# Reading a Binder Interface, One Mutant at a Time

Target, a putative RNA binding domain protein from a viral metagenome (possibly one domain of it): MPEKKVIPMFEVASSNIKAIGYHPGSLTLRIQFKAGGTYDYVGVAPAIFSAVMNSDSQGRFFFTKIKGKYECTKREDL
Starting binder, a minibinder of 80 residues: SNRRKREIRLARRYWKKNGGKWSPSAEPDALLEIFDLMDEKDMSFEEALKILAPRLDAESIESIKLYFEVALQRVEKQLQ

Predicted complex (target, then binder):
Amino acid sequence: MPEKKVIPMFEVASSNIKAIGYHPGSLTLRIQFKAGGTYDYVGVAPAIFSAVMNSDSQGRFFFTKIKGKYECTKREDL
Amino acid sequence: SNRRKREIRLARRYWKKNGGKWSPSAEPDALLEIFDLMDEKDMSFEEALKILAPRLDAESIESIKLYFEVALQRVEKQLQ
Repeated sequence: MPEKKVIPMFEVASSNIKAIGYHPGSLTLRIQFKAGGTYDYVGVAPAIFSAVMNSDSQGRFFFTKIKGKYECTKREDL
Repeated sequence: SNRRKREIRLARRYWKKNGGKWSPSAEPDALLEIFDLMDEKDMSFEEALKILAPRLDAESIESIKLYFEVALQRVEKQLQ
């Protein structure tokens, strides 16, 4: 079982996303949505995390560049 | 300069609010210390990181570099 690691979460000003985090060692992007639910996306390069955090709209970036492009796991233990 | 130092102080505040309480690891406190060294001692990021590096593993150093970049970029956007 992988060791429990807390991924730092950065709150963002988005209508749909509450916070985004990233763990470079495991290439894991974590997105916490305002409607509920936290999701991990694996195999995400650090450049993608930097780009979403630097984008004008985190929600739009997620929809266009992340959704459906990476394996995704819902985190029910968070 | 005063502009640079204001950016560092704001990035530190952003990091403390968002990242500073997420782990028992040394990463959250290390980045706060780096910001303090840059502000109070006029160190570059690389100089400050060099001071802390002996206490950190390679994964933590990589993470700190990334989080520093993100925190600073978000603050720089706010100031423009």

The site combines a loop, K5 to V12, with the strand residues G21 to H23, the adjoining P24 and G25, and a helical patch around P46, F49, S50 and M53, with N54 to D56 and Q58 nearby. Much of it is greasy, with F10 and F49 offering aromatic surface. Charge is sparse: K5 is positive, E11 and D56 negative.

Structures and binding effects alike are predictions, made by scoring interfaces that a model generated; nothing here was measured. The starting binder has no reliably modelled pose, so its contacts cannot be read. Each mutant is compared with the parent sequence, meaning the best design so far.

## 1. W15->Y, W22->F, V70->L, R74->Y

W15 sits in the binder's helix 1, W22 in the loop after it, and V70 and R74 in helix 4. Three changes swap one hydrophobic or aromatic residue for another; R74->Y removes a positive charge. The parent's contacts here are unknown.

With W15->Y, W22->F, V70->L and R74->Y, binding is predicted to deteriorate versus the parent sequence, which stays in place. The mutant has no dependable pose either, so the contacts offer no explanation, and the four effects cannot be separated.

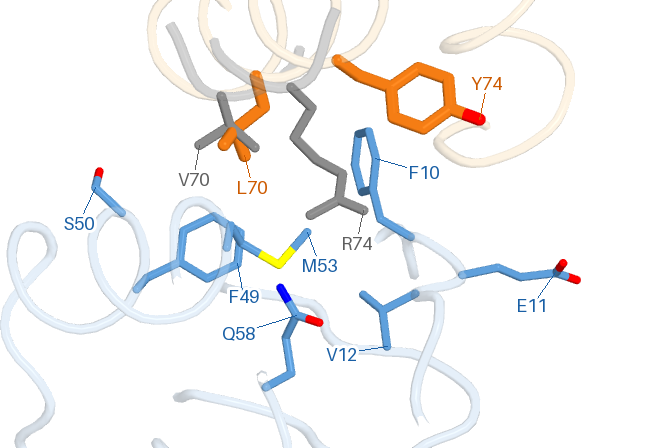
Close-up of V70->L and R74->Y near the target's F10, F49 and M53, with old side chains gray, new ones orange and target residues blue. Here and below, any dashes link polar atoms that lie close in one sampled model; the discussion ignores those that don't recur across predictions.

## 2. Y67->R

Y67 lies in the middle of helix 4. The change replaces an aromatic ring bearing a hydroxyl with a long, positively charged chain. What Y67 touches in the parent is still unresolved.

Given Y67->R, the mutant is expected to fall short of the parent sequence in binding the target, so Y67 is kept. R67 has no trustworthy placement. Losing the aromatic ring may matter, but no contact confirms it.

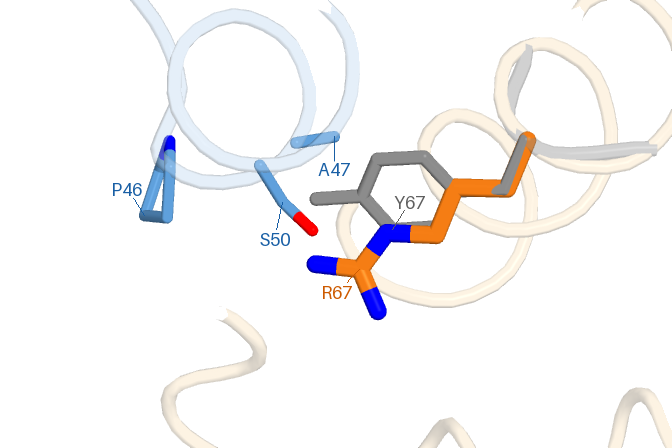
Close-up of Y67->R near the target's P46, A47 and S50, with the old binder laid onto the new pose.

## 3. E59->D

E59 is near the start of helix 4. Aspartate keeps the negative charge on a side chain one carbon shorter. The old residue's contacts are unknown.

If E59->D goes ahead, the parent sequence is predicted to be matched as a binder of the target. The change is not carried forward. D59 makes no lasting contact with the target, which fits a neutral result.

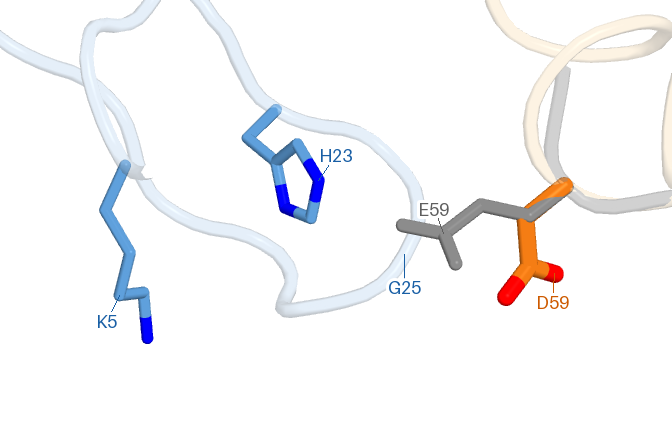
Close-up of E59->D near the target's K5, H23 and G25.

## 4. E59->D, S60->D, I64->V

E59->D returns with two more helix 4 changes. S60->D turns a small polar residue into an acid, and I64->V trims a hydrophobic one. The parent still gives no readable contacts.

With E59->D, S60->D and I64->V, binding is predicted to improve over the parent sequence, and all three are carried forward. D59 now rests against the target's H23, D60 forms a salt bridge with K5, and V64 has no consistent contact. Opposite charges at D60 and K5 probably help. Since E59->D alone was neutral, the gain depends on the added changes, though S60->D and I64->V are not separated.

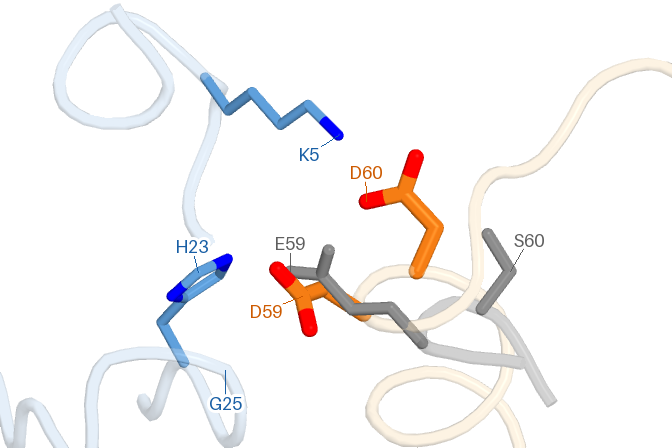
Close-up of E59->D and S60->D near the target's K5, H23 and G25.

## 5. S23->E

S23 belongs to the loop between helices 1 and 2, where it makes only a marginal contact with the target's V6. Glutamate is longer and negatively charged.

Given S23->E, the mutant is expected to fall short of the parent sequence in binding the target, and S23 stays. No reliable pose emerges for E23, so the contacts do not show why.

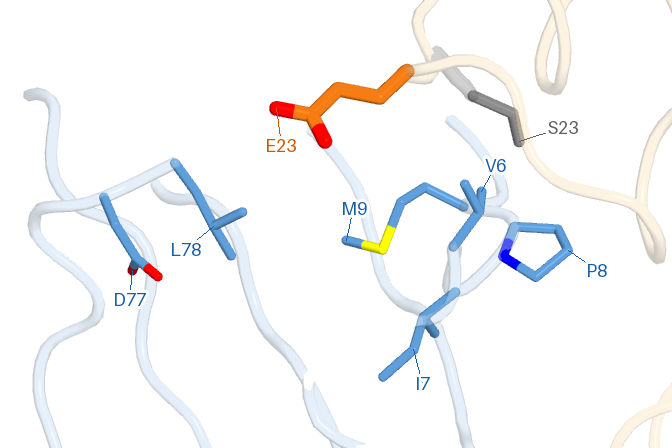
Close-up of S23->E near the target's V6, P8 and M9, with the mutant laid onto the earlier design's pose.

## 6. L52->V

L52 is in helix 3 and has no consistent contact with the target. Valine is also hydrophobic, but smaller.

If L52->V goes ahead, the parent sequence is predicted to be matched as a binder of the target; L52 is retained. V52 makes no lasting target contact either. A conservative change away from the interface plausibly leaves binding alone.

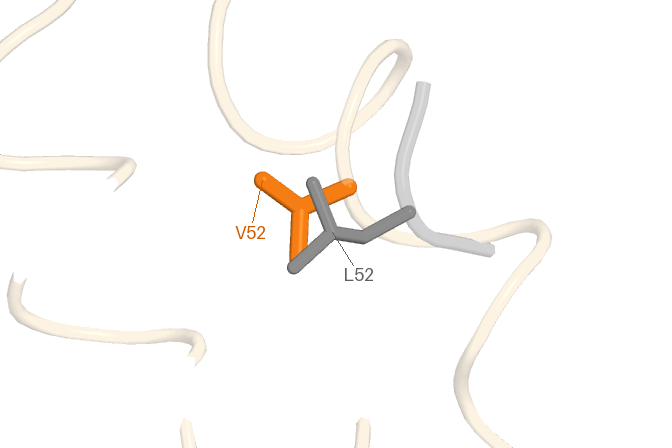
Close-up of L52->V, with no target residue close enough to be drawn.

## 7. E62->D, L66->D, Y67->F, Q73->R

All four positions are in helix 4, and all touch the target in the parent. E62 lies against P24, and L66 against Y22 and F49. Y67 hydrogen-bonds to the backbone of P8 and Y22 while contacting P8, F10 and F49. Q73 hydrogen-bonds to N54.

With E62->D, L66->D, Y67->F and Q73->R, binding is predicted to deteriorate sharply versus the parent sequence, which is kept. The mutant has no dependable pose. One likely contributor is L66->D, which puts a charge where a greasy side chain met greasy surface, but the four changes came together.

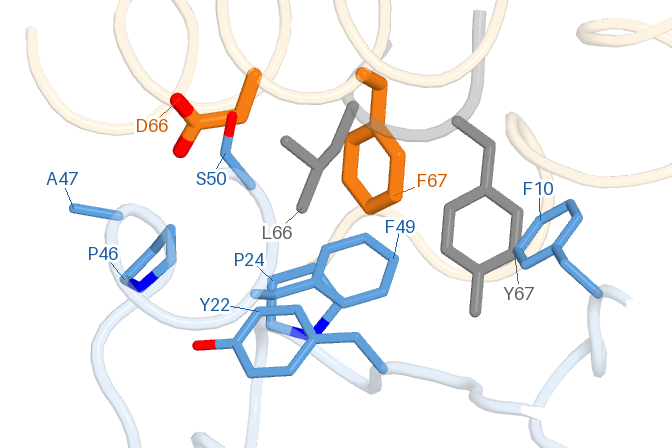
Close-up of L66->D and Y67->F near the target's F10, Y22 and F49.

## 8. S23->E, P28->A, E62->A, A71->L

S23->E reappears, joined by P28->A in helix 2 and two helix 4 changes. In the parent, S23 grazes V6, P28 has no consistent contact, E62 lies against the target's P24, and A71 just reaches F10.

Given S23->E, P28->A, E62->A and A71->L, the mutant is expected to surpass the parent sequence in binding the target, and all four are carried forward. E23 now rests against V6, A62 keeps its contact with P24, and L71 meets F10 more fully. Nearby, S25 gains V6 and E27 gains P8, while Y67 and V70 lose F10. More hydrophobic surface at 71 probably suits F10, but the credit belongs to the group.

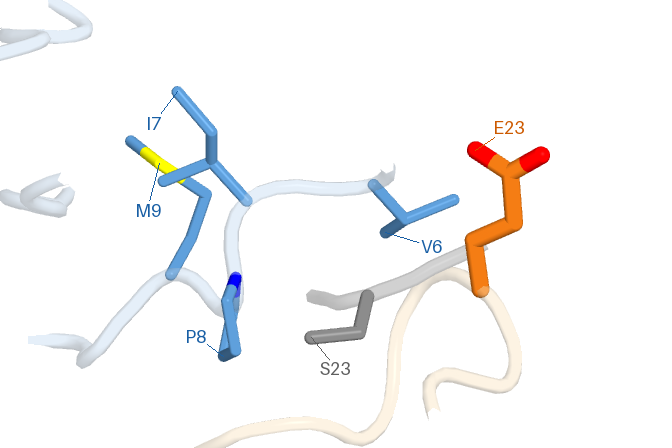
Close-up of S23->E near the target's V6, P8 and M9.

## 9. Y67->K

Y67 hydrogen-bonds to the backbone of the target's P8 and Y22 and lies against P8 and F49. Lysine offers a flexible, charged chain instead of a ring.

If Y67->K goes ahead, the parent sequence is predicted to be the better binder of the target, so Y67 remains. K67 keeps the hydrogen bond to Y22 and touches F10, but gives up P8 and F49. Backbone hydrogen bonds from the binder's N18 and G20 to E11 and M9 also vanish. Lysine probably cannot replace the tyrosine's aromatic surface.

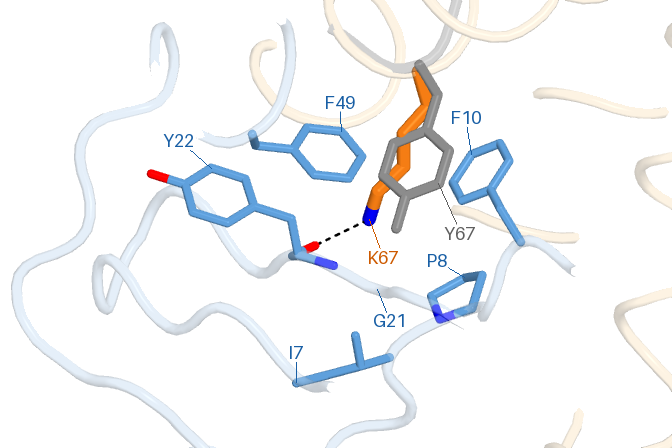
Close-up of Y67->K near the target's P8, F10, Y22 and F49.

## 10. S63->T

S63, in helix 4, rests against the target's P24. Threonine keeps the hydroxyl and adds a methyl group.

With S63->T, binding is predicted to improve over the parent sequence, and T63 is carried forward. The contact with P24 remains, with no new partner. The extra methyl probably gives the proline a little more nonpolar surface. As the only change, it takes the credit.

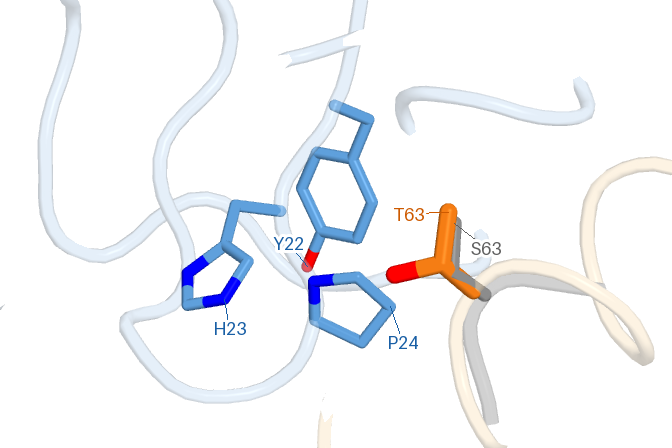
Close-up of S63->T near the target's Y22, H23 and P24.

## 11. G19->Y, L71->V

G19, near the end of helix 1, makes slight contact with the target's M9 and F10. L71, in helix 4, lies against F10. One change adds a large aromatic side chain; the other trims a hydrophobic one.

Given G19->Y and L71->V, the mutant is expected to surpass the parent sequence in binding the target, and both are carried forward. Y19 has no consistent target contact, while V71 keeps F10. The side chain of N18 now hydrogen-bonds to the backbone of M9 and E11, and that of W22 to the backbone of M9; the earlier backbone bonds from N18 and G20 are gone. The new polar contacts may contribute, but neither change can be credited alone.

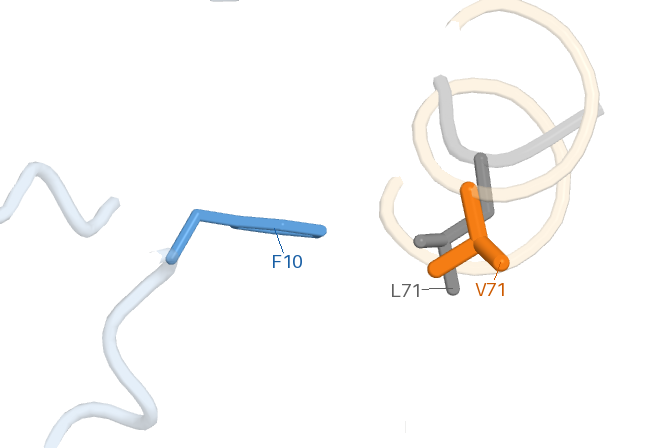
Close-up of L71->V near the target's F10.

## 12. W15->Y, W22->M, P24->Y, T63->W

W15 lies against the target's P8 and F10. W22 hydrogen-bonds to the backbone of M9 and touches M9, K18, A19 and Q32. The binder's own P24, in the loop, grazes V6, and T63 rests against the target's P24.

If W15->Y, W22->M, P24->Y and T63->W go ahead, the parent sequence is predicted to be the better binder of the target; none is kept. Y15 retains only F10, M22 shifts to P8 and F10, and Y24 still just grazes V6. W63 gains P8 and a hydrogen bond to the backbone of Y22, yet contacts from N18, S25 and E27 are lost. The bulk of W63 may disturb its surroundings, but the set cannot be untangled.

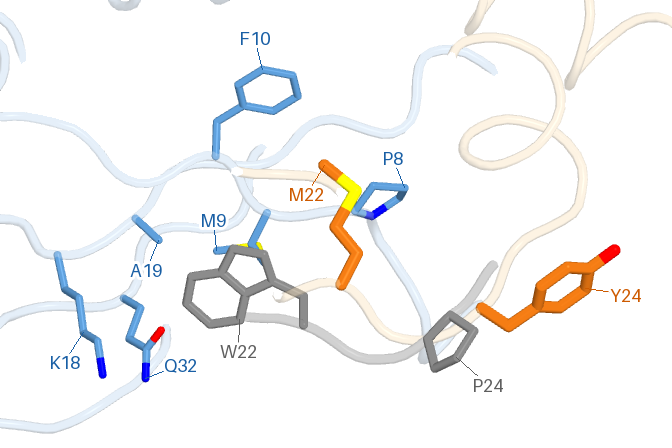
Close-up of W22->M and P24->Y near the target's P8, M9, F10 and K18.

## 13. N18->L, E27->S, A28->T, A62->E

N18, in helix 1, hydrogen-bonds to the backbone of the target's M9 and E11. In helix 2, E27 forms a salt bridge with K5 and A28 lies against P8. A62, in helix 4, rests against P24.

With N18->L, E27->S, A28->T and A62->E, binding is predicted to deteriorate sharply versus the parent sequence, which stays. L18 keeps F10 but loses both hydrogen bonds, S27 and E62 have no lasting contact, and T28 still meets P8. New hydrogen bonds from R74 and K77 do not make up the difference. Losing polar and charged partners at 18 and 27 likely hurts, though the shares are unknown.

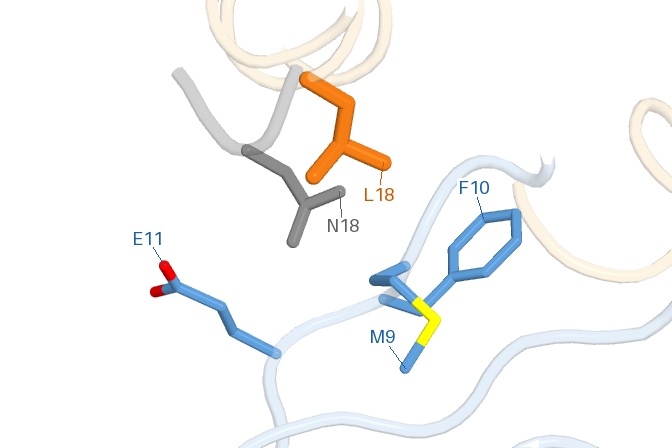
Close-up of N18->L near the target's M9, F10 and E11.

## 14. P24->R, R74->L

The binder's P24 only grazes V6. R74, in helix 4, hydrogen-bonds to the backbone of M53 and lies along its side chain.

Given P24->R and R74->L, the mutant is expected to fall far short of the parent sequence in binding the target, so both old residues stay. No reliable pose remains. Leucine cannot make R74's hydrogen bond, a plausible part of the loss, but P24->R is not ruled out.

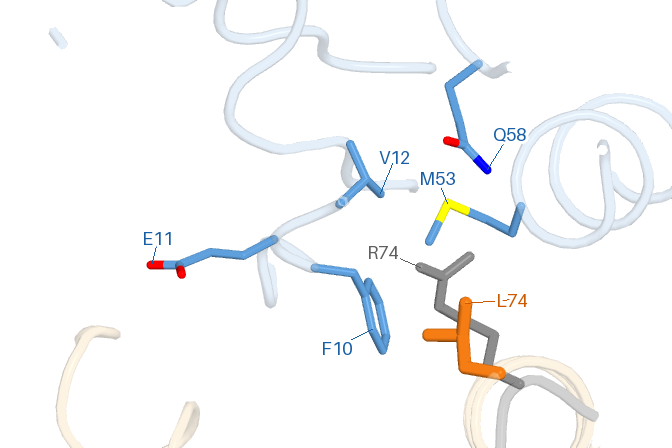
Close-up of R74->L near the target's F10, E11 and M53.

## 15. W15->Y, L66->F

W15 lies against the target's P8 and F10, and L66 against Y22 and F49. Both changes keep a largely hydrophobic character but alter size and shape.

If W15->Y and L66->F go ahead, the parent sequence is predicted to be by far the better binder of the target, and it is retained. The mutant's pose is unreliable. Phenylalanine is as greasy as leucine, so size or shape may be the problem at 66; the pairing leaves that open.

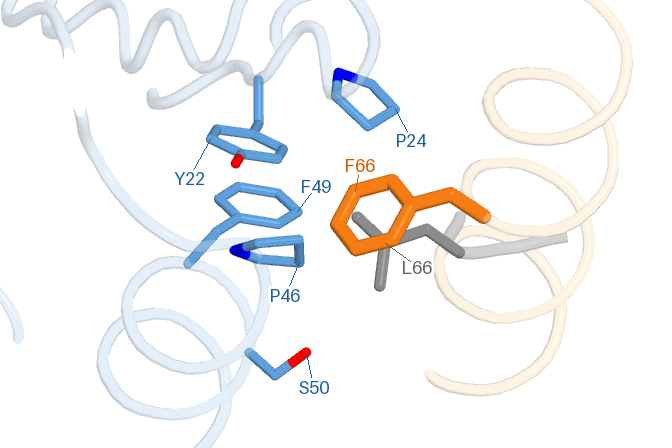
Close-up of L66->F near the target's Y22, P46 and F49.

## 16. E23->W, E27->F, Y67->D, R74->Y

E23 rests against the target's V6, E27 pairs with K5, Y67 holds the backbone of P8 and Y22, and R74 holds that of M53. The changes remove three charges and put a new one at 67.

With E23->W, E27->F, Y67->D and R74->Y, binding is predicted to deteriorate sharply versus the parent sequence, which stays. No trustworthy pose survives. Y67->D swaps an aromatic ring for a small acid beside greasy surface, a likely contributor among four.

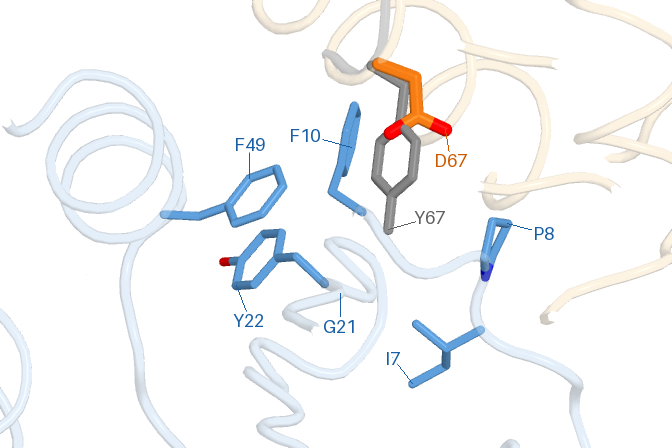
Close-up of Y67->D near the target's P8, F10, Y22 and F49, with the mutant laid onto the earlier design's pose.

## 17. N18->R, K21->H, L66->W, Q73->Y

N18 hydrogen-bonds to the backbone of the target's M9 and E11, and K21, also in helix 1, forms a salt bridge with E11. In helix 4, L66 meets Y22 and F49, and Q73 hydrogen-bonds to N54.

Given N18->R, K21->H, L66->W and Q73->Y, the mutant is expected to fall far short of the parent sequence in binding the target; none is kept. The new side chains cannot be placed reliably. Tryptophan is much bulkier than leucine, which may be too much at 66, but four changes share the result.

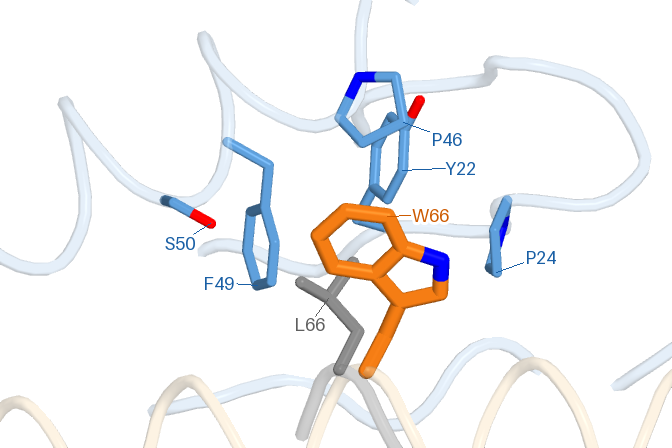
Close-up of L66->W near the target's Y22, P46 and F49.

## 18. W22->M

This change, seen earlier within a group, now stands alone. W22 hydrogen-bonds to the backbone of the target's M9 and touches M9, K18, A19 and Q32. Methionine is hydrophobic but slimmer, and lacks the ring.

If W22->M goes ahead, the parent sequence is predicted to be outperformed as a binder of the target, and M22 is carried forward. M22 rests against P8 instead, while W15 and E27 lose P8 and N18 loses its contact with F10. With fewer contacts listed, the interface does not explain the gain.

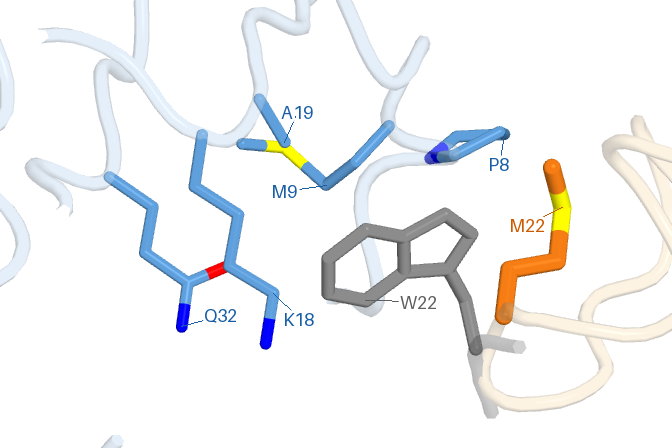
Close-up of W22->M near the target's P8, M9, K18 and Q32.

## The best design

The last mutant is the overall best, predicted to bind far better than the starting sequence, and its modelled pose is confident.

Final binder: SNRRKREIRLARRYWKKNYGKMEPSAEADALLEIFDLMDEKDMSFEEALKILAPRLDADDIATVKLYFEVVLQRVEKQLQ

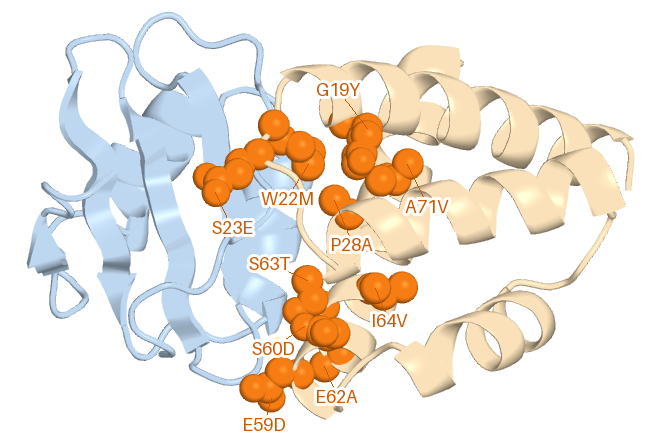
The whole final complex, with the target pale blue, the binder pale orange, and side chains that differ from the start shown as orange spheres.

## What this target wants from a binder

The predictions favor a helix 4 that presents a greasy face with polar anchors. Y67 is the best-supported position: arginine and lysine each do worse alone, and phenylalanine and aspartate appear only in losing groups. It wants an aromatic ring plus a hydroxyl. L66 faces Y22 and F49; aspartate, phenylalanine and tryptophan all fail there, though always in company, so leucine is the safer choice. V70 and V71 supply hydrophobic surface to F10. Against the target's P24, small residues suit 62 and 63, and S63->T is a clean gain.

Around this core, charge should match charge: D60 and E27 with K5, K21 with E11, K77 with D56. N18 and R74 are best kept as side chains that hydrogen-bond to the target's backbone, although their replacements were never tested alone. In the loop, M22 is favored over tryptophan, for reasons the contacts leave unclear. E23 depends on context: it loses alone in an early parent but belongs to a later winning group.

What to avoid, then, is charge against the greasy patch, extra bulk at 66, and the loss of several anchors at once.